Scientist: How does a nanobody grip a loop where prolines sit beside acidic residues, offering greasy rings, negative charge and exposed backbone within a few positions? That is the site on this HEAT repeat protein from Stratiformator vulcanicus.

The target is: MGETQRPDPQAGSKRIMQLRGEVPTEADRARVDLAGLCRASADPDETRREQAVATIENLGTPQPEAVPVLTPLIGPDEPADSVYWAVTLLGRLGDACPDDAAEAVASALSKTYSMHVRQRAAWALGKIGIRSDSIRESVAAAAKAADSRLARLAERAIDQG

The starting nanobody is: QVQLVESGGGLVQAGGSLRLSCTASGRTSSIEVVAWFRQAPGKERDRVSAITWSDSATWYHDSVKGRFTISRDNAKNTVYLQMNSLKPEDTAVYYCAARASSGGSSDSERRYWGQGTQVTVSS

The predicted pose of the binder on its target:
Amino acid sequence: MGETQRPDPQAGSKRIMQLRGEVPTEADRARVDLAGLCRASADPDETRREQAVATIENLGTPQPEAVPVLTPLIGPDEPADSVYWAVTLLGRLGDACPDDAAEAVASALSKTYSMHVRQRAAWALGKIGIRSDSIRESVAAAAKAADSRLARLAERAIDQG
Amino acid sequence: QVQLVESGGGLVQAGGSLRLSCTASGRTSSIEVVAWFRQAPGKERDRVSAITWSDSATWYHDSVKGRFTISRDNAKNTVYLQMNSLKPEDTAVYYCAARASSGGSSDSERRYWGQGTQVTVSS
Repeated sequence: MGETQRPDPQAGSKRIMQLRGEVPTEADRARVDLAGLCRASADPDETRREQAVATIENLGTPQPEAVPVLTPLIGPDEPADSVYWAVTLLGRLGDACPDDAAEAVASALSKTYSMHVRQRAAWALGKIGIRSDSIRESVAAAAKAADSRLARLAERAIDQG
Repeated sequence: QVQLVESGGGLVQAGGSLRLSCTASGRTSSIEVVAWFRQAPGKERDRVSAITWSDSATWYHDSVKGRFTISRDNAKNTVYLQMNSLKPEDTAVYYCAARASSGGSSDSERRYWGQGTQVTVSS
């Protein structure tokens, strides 16, 4: 895929707040379309994917108001990378993550998801804490998985919860 | 590109059964998951069930566990939703969706939707 056109010099340079060495403010995070970023991480265009991932990696902890736009992105039919980053952002909320969002994150442990999503869900639950018996059962099952990385992350979530 | 066509909807009395079909065409080898959704008038679209294309791992919403069964026929590129013990609350347009990889060196995935099939459960 060749570069055929530069629509805008600023678009070509891409790293807005990150190139300036600035940490995004709370207002900057509030202005970011988090659902759009998660979806863009699975975009067919490699440049859009890379830009979205870089933005999410440097965003930090989202505000709790992001929960209603993030939880709908979790589903076995959703693109795996969109789910991965939605789960990541919910995990960053830690103790501040609501119980219903914790249930959504735990659902991503299911065998209907790609392994890297399942691993990320186990990581996120280690940050969020185990909030229900249903989640505990799901995490316990993941701790017995053949995939050693998933099992280790699930064991950590149990130990931390 | 993947195309999905739902069929099998209709009118049924409470307690009855229907089987929905979701037939995939196009680049079907790229499909990883098929899910069923439903949307009642004035409500948000809800995920009902899902199945993985290759190894038939399944997921069910709690409201349908024990009543609905999702399955796949490998030869026909078709996913079924067998709906038993139907209730008026199950009345909705049912849609199938597929998660498919783009292939090649890219990790991108896309979701494709069918046009829906109406299920009406009378009391």

Colleague: Every structure and binding effect here comes from computation, with none measured. Numbering runs sequentially along each chain, without an antibody scheme, and mutations are always in the binder. The loop spans target I74 to A80. Each candidate is compared with the baseline, the best design so far.

Scientist: What does R99N+D107H do?

Colleague: In CDR3, R99 hydrogen-bonds to the backbone of target P76 and E78 and rests against D77, E78 and P79. Binder D107 only grazes target R49 and D81. The calculation strongly disfavors the pair and gives no reliable pose. Asparagine may lack the reach and charge for this acidic loop, though the histidine could also contribute.

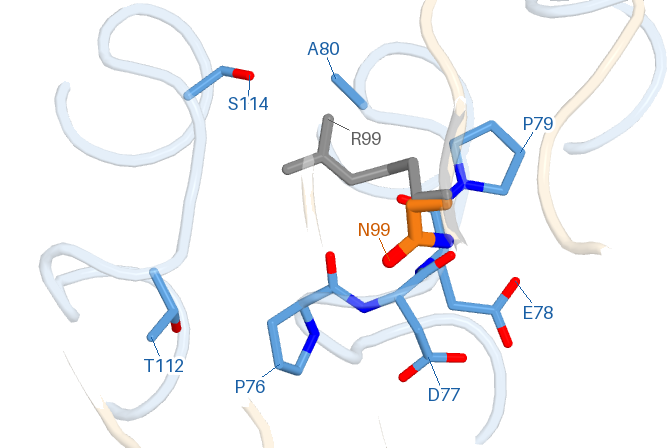
R99N near target P76 to A80, with the old side chain gray, the new one orange and target residues blue. These views use one predicted model apiece and draw its polar contacts as dashes; the discussion ignores those that don't recur across predictions.

Scientist: And S54R+S108T?

Colleague: S54 in CDR2 has no consistent target contact, while S108 in CDR3 brushes target A42, D43, P44 and R49. The predicted effect is strongly negative, and the binder's placement becomes uncertain. Such faint original contacts do not explain the loss.

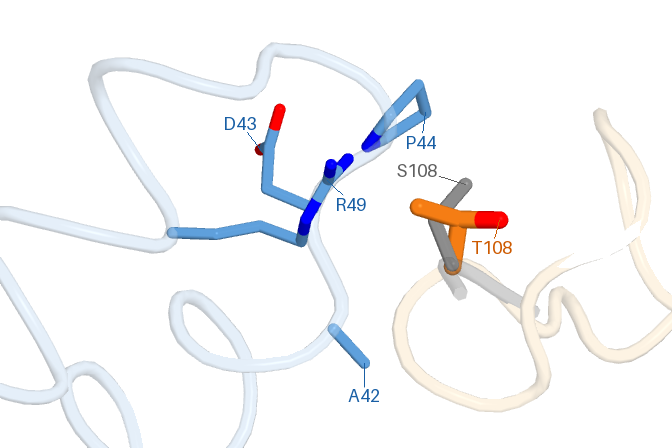
S108T beside target A42, D43, P44 and R49.

Scientist: What about two aromatics, S108Y+E109F?

Colleague: Next to the lightly engaged S108, binder E109 lies against target P79 and hydrogen-bonds to the backbone of A80. This candidate is much less likely to bind, by the model, and has no dependable pose. Phenylalanine could cover a proline, but its side chain cannot hydrogen-bond like glutamate, and two rings may crowd the loop.

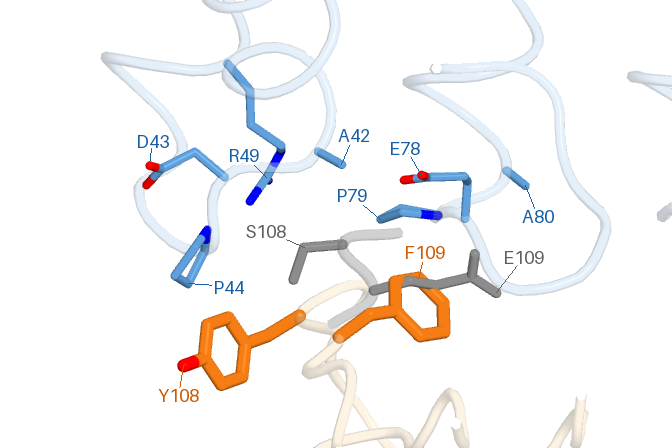
S108Y+E109F with target P44, R49, P79 and A80.

Scientist: How does V33Y+E109Y fare?

Colleague: V33 in CDR1 sits against target P76, and E109 meets target P79 and A80. The pair is predicted to destabilize the complex greatly, leaving no trustworthy arrangement. Tyrosine may be too large for valine's space, and its hydroxyl may be a poor substitute for the carboxylate at 109.

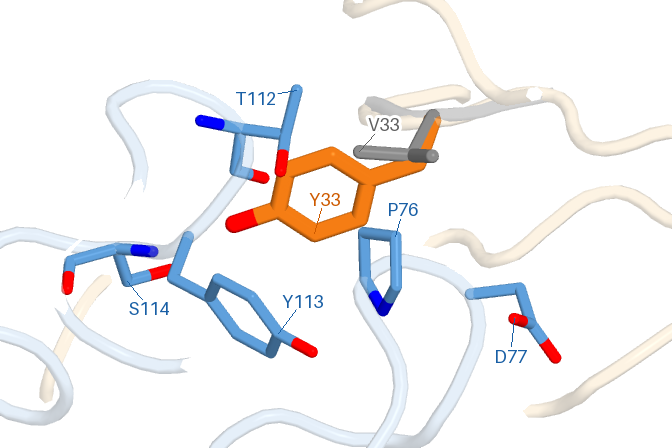
V33Y near target P76, D77 and T112.

Scientist: Suppose the combination is V33Y+A57E?

Colleague: Along with V33 on target P76, that changes A57 in CDR2, which touches target K111. It is expected to be a far weaker binder, with its orientation unresolved. A glutamate near lysine looks attractive, but any benefit may be outweighed by bulk at 33. Neither mutation is tested alone.

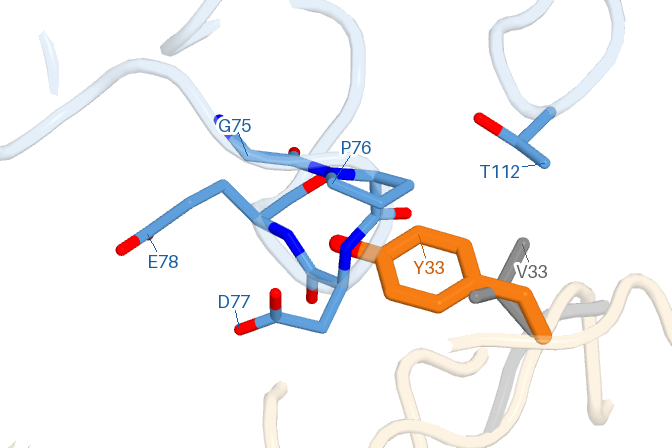
V33Y beside target G75 to E78.

Scientist: What happens with S108Y+R111S?

Colleague: S108 is peripheral, whereas binder R111 in CDR3 forms salt bridges with target D77 and E78. The predicted effect is large and negative, and no convincing complex emerges. Serine cannot supply those charge pairs, a plausible cause, although S108Y remains a suspect too.

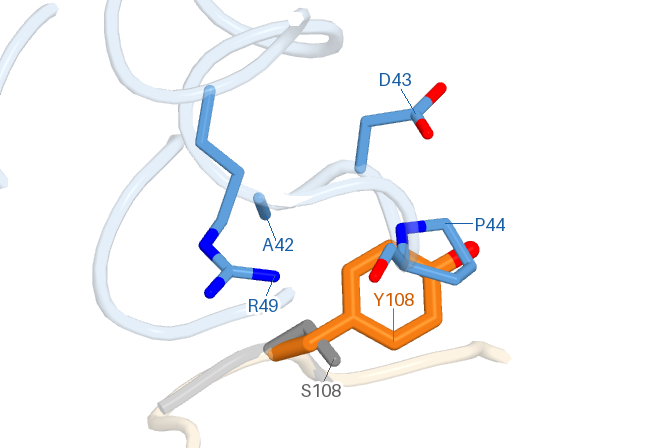
S108Y with target A42, D43, P44 and R49.

Scientist: And V33W+T52A?

Colleague: V33 contacts target P76, and T52 in CDR2 leans on target T112. The model rates binding much less likely and cannot place the nanobody with confidence. Tryptophan could overfill the space by the proline, while alanine trims away part of the other contact surface.

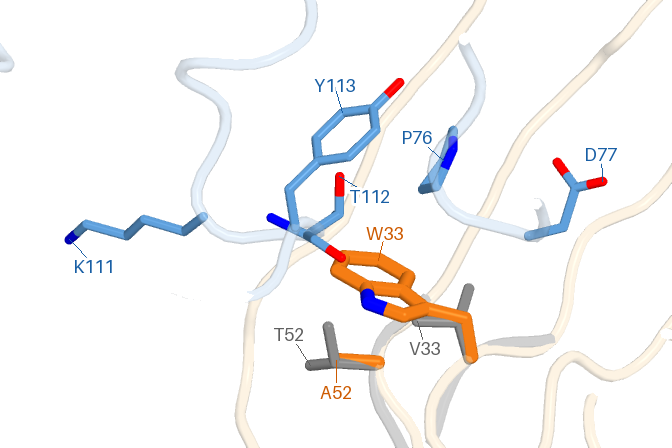
V33W+T52A near target P76, D77 and T112.

Scientist: What of V33T+E109L?

Colleague: These residues touch the loop's prolines, V33 at target P76 and E109 at target P79. The candidate is heavily disfavored by the calculation, without a settled pose. Threonine is about valine's size, so bulk at 33 cannot explain this result. Its polarity might, as might leucine's inability to hydrogen-bond through its side chain to target A80.

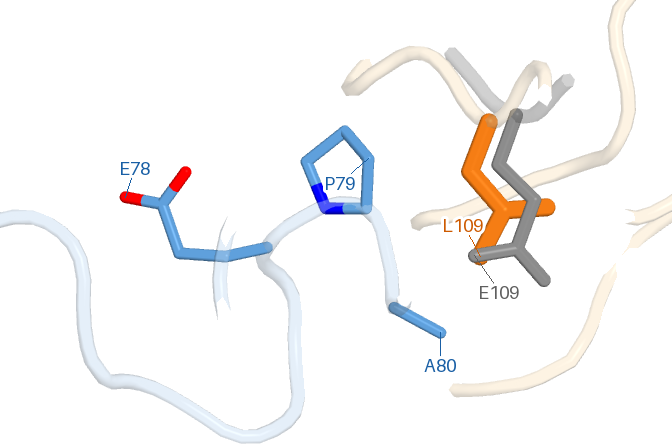
E109L beside target E78, P79 and A80.

Scientist: How about adding acids with V33D+R111E?

Colleague: They replace the valine on target P76 and the arginine paired with target D77 and E78. Severe destabilization is predicted, and the docking is unreliable. Both mutations bring negative charge toward an acidic loop, so repulsion is a reasonable inference.

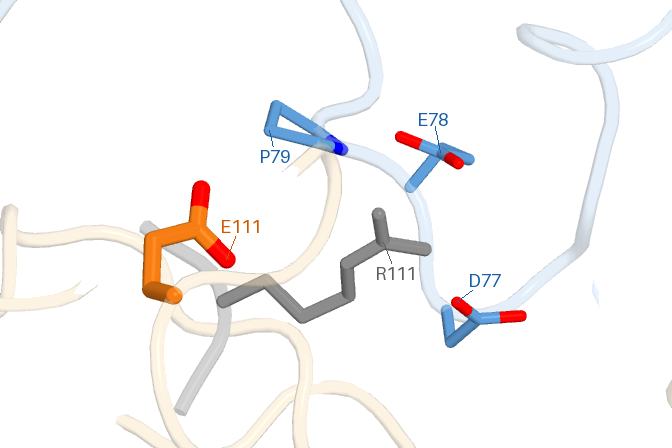
R111E with target D77, E78 and P79.

Scientist: What does the model make of R99K+R110P?

Colleague: R99 bonds to the backbone of target P76 and E78, while its CDR3 neighbor R110 just skims target P44. This is expected to be a much weaker binder, and its pose is in doubt. Lysine keeps the charge with less reach. Proline restricts the backbone and might distort CDR3 between binder E109 and R111, but this pair cannot separate the effects.

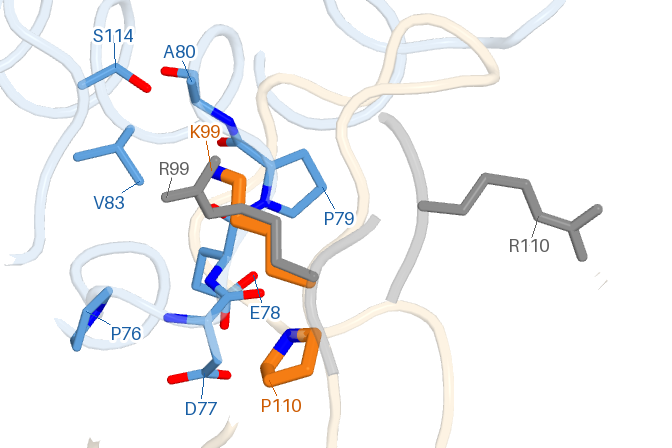
R99K+R110P near target P76 to A80.

Scientist: And A35P+S106T?

Colleague: A35, at the end of CDR1, touches target D77, and S106 in CDR3 has no lasting contact. The calculation comes out strongly against the pair, with no credible binding geometry. Proline removes a backbone hydrogen-bond donor and could disturb the strand carrying position 35. The threonine's share is unknown.

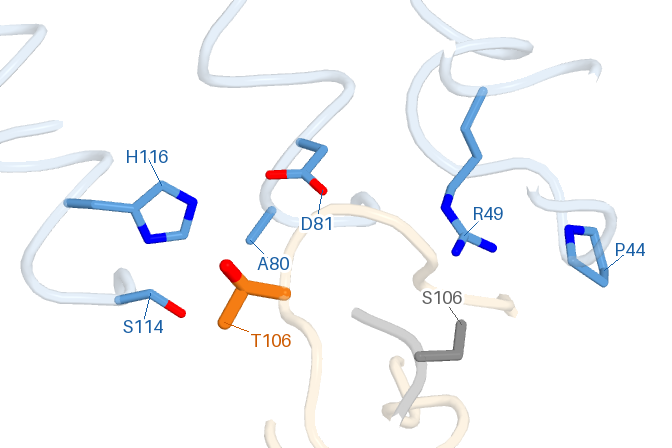
S106T with target R49, A80 and D81.

Scientist: Where does S108N+R111T land?

Colleague: S108 lightly meets the target around P44, and binder R111 pairs with target D77 and E78. Binding is far less likely, by the model, which finds no firm pose. As with serine and glutamate at 111, losing the positive charge offers a likely explanation.

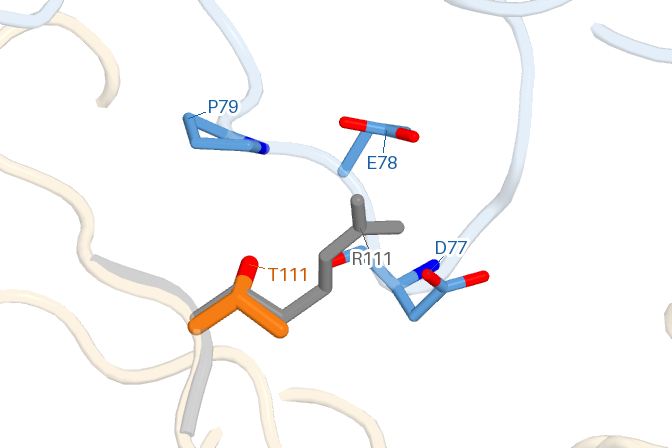
R111T beside target D77, E78 and P79.

Scientist: What about A57S+E109L?

Colleague: A57 touches target K111, and E109 engages target P79 and A80. The predicted effect is sharply negative, with no well-defined complex. Alanine to serine is a modest change, so suspicion falls on losing the glutamate, though that is unproven.

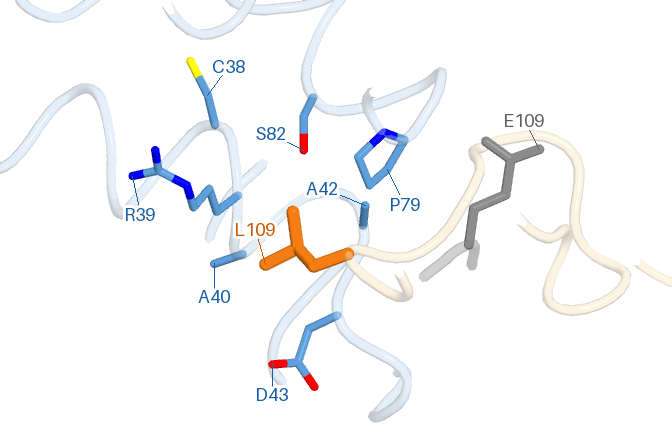
E109L with target A42, D43 and P79.

Scientist: And T52F+E109R?

Colleague: T52 rests on target T112, and E109 again supplies the hydrogen bond to target A80. The pair is predicted to destabilize the complex substantially, and the pose cannot be trusted. Phenylalanine may crowd CDR2. Arginine donates hydrogen bonds where glutamate accepts them, so it may not suit that backbone despite the acids nearby.

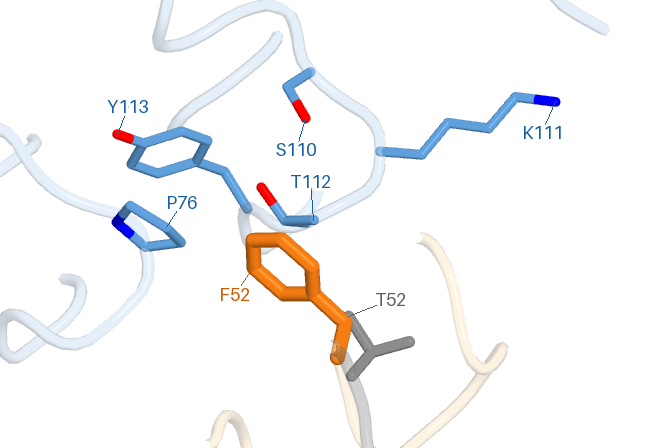
T52F near target K111, T112 and Y113.

Scientist: What happens with R99K+D107S?

Colleague: R99 holds the backbone of target P76 and E78 and touches D77, E78 and P79, while binder D107 grazes target R49 and D81. The candidate is favored by the calculation and becomes the baseline, replacing the starting design. K99 keeps both hydrogen bonds and the contact with target D77, but no longer lies against E78 and P79. Binder S107 only brushes target R49.

Removing an acid near target D81 may ease repulsion, though neither mutation can take sole credit. Lysine is evidently acceptable here, which casts suspicion on the proline in R99K+R110P.

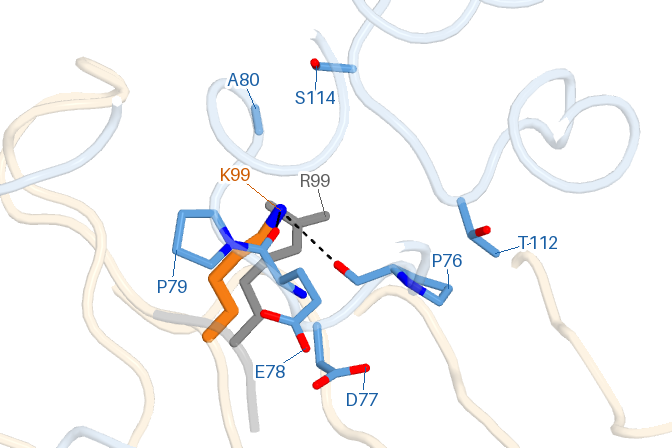
R99K with target P76 to A80.

Scientist: From that baseline, what does T52G+R111Y do?

Colleague: It changes the threonine on target T112 and the arginine bridging target D77 and E78. A far weaker binder is expected, with no secure placement, so the baseline stays. Glycine has no side chain to pack, and tyrosine, like every replacement tried at 111, lacks the positive charge those acids probably need.

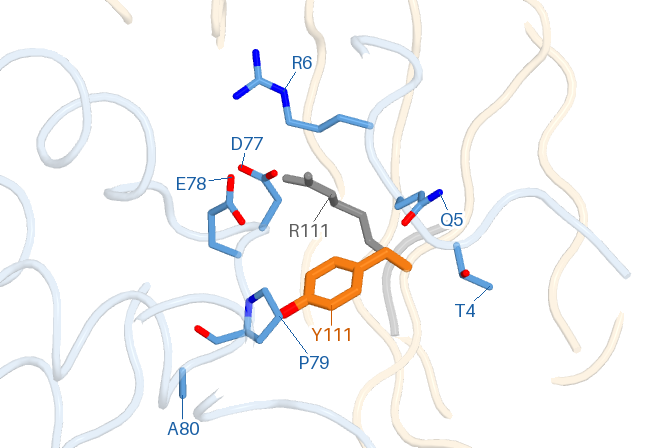
R111Y near target D77, E78 and P79.

Scientist: And A50Q+A57L?

Colleague: Both alanines are in CDR2, with A50 against target P76 and A57 against target K111. The calculation disfavors this by a wide margin and leaves the pose undetermined. Where a methyl group already reaches the target, longer side chains may push the surfaces apart.

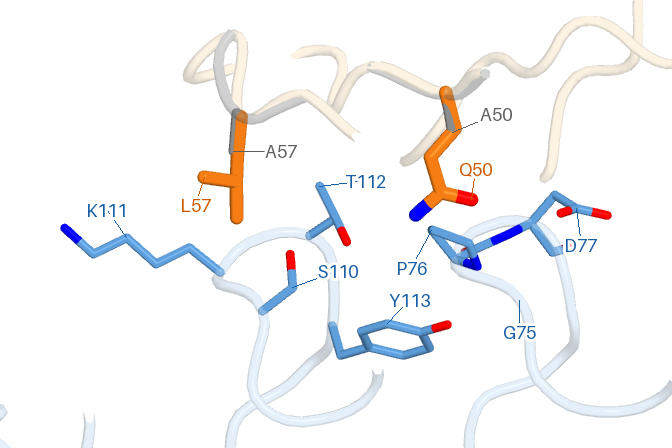
A50Q+A57L with target P76, K111 and T112.

Scientist: How does S105G+S107G fare?

Colleague: In CDR3, S105 makes no stable contact, and binder S107 barely reaches target R49. The predicted effect is large and positive, and this becomes the baseline. G105 still has no steady partner, while G107 lightly brushes target A42, D43, P44, R49 and D81. Between them, the unchanged binder S106 now packs against target R49. Glycine allows backbone angles that are difficult for serine, so the pair may let CDR3 settle closer to the target.

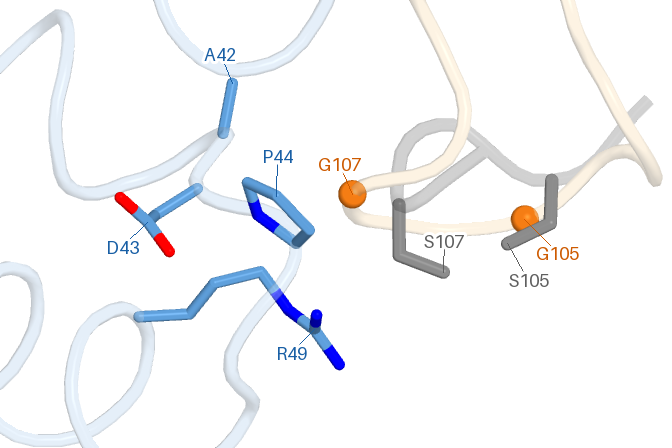
S105G+S107G near target A42, D43, P44 and R49.

Scientist: Which design is best overall?

Colleague: That one, carrying R99K+S105G+D107G relative to the start. It is expected to be a much stronger binder, and its modelled interface is confident, with S106 also hydrogen-bonding to target D81.

Its sequence is: QVQLVESGGGLVQAGGSLRLSCTASGRTSSIEVVAWFRQAPGKERDRVSAITWSDSATWYHDSVKGRFTISRDNAKNTVYLQMNSLKPEDTAVYYCAAKASSGGGSGSERRYWGQGTQVTVSS

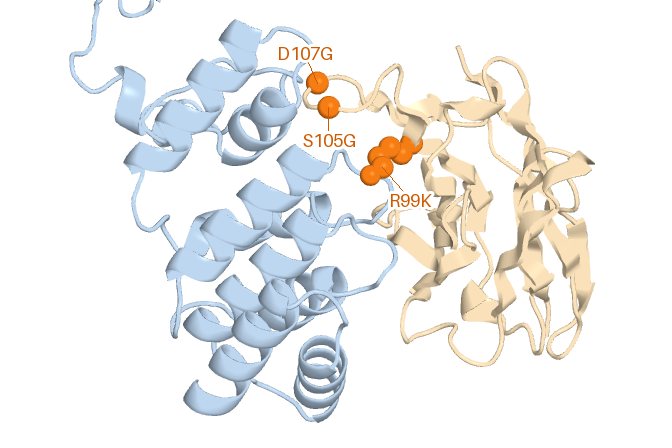
The final complex, with the target pale blue, the binder pale orange and side chains that differ from the start as orange spheres.

Scientist: So what does this target want from a binder?

Colleague: The predictions favor positive charge around target D77 and E78. Binder R111 and framework R47 form salt bridges with both, and R47 also hydrogen-bonds to the backbone of target I74. Position 99 suits a long, positive donor, lysine in the best design, to reach the backbone of target P76 and E78. Binder E109 is worth keeping for target P79 and A80.

Around these, the model favors compact side chains: binder V33 and A50 on target P76, A35 on target D77, T52 on target T112 and A57 on target K111. Framework F37 also packs against target D77, although it and R47 are never varied. At the CDR3 edge, glycines flanking S106 are favored, with that serine meeting target R49 and D81.

The predictions argue against bulk at the small contact positions, new acids facing the loop, prolines at 35 or 110, and replacing binder E109 or R111. Because all the mutations come in pairs, each of those single-position lessons remains an inference.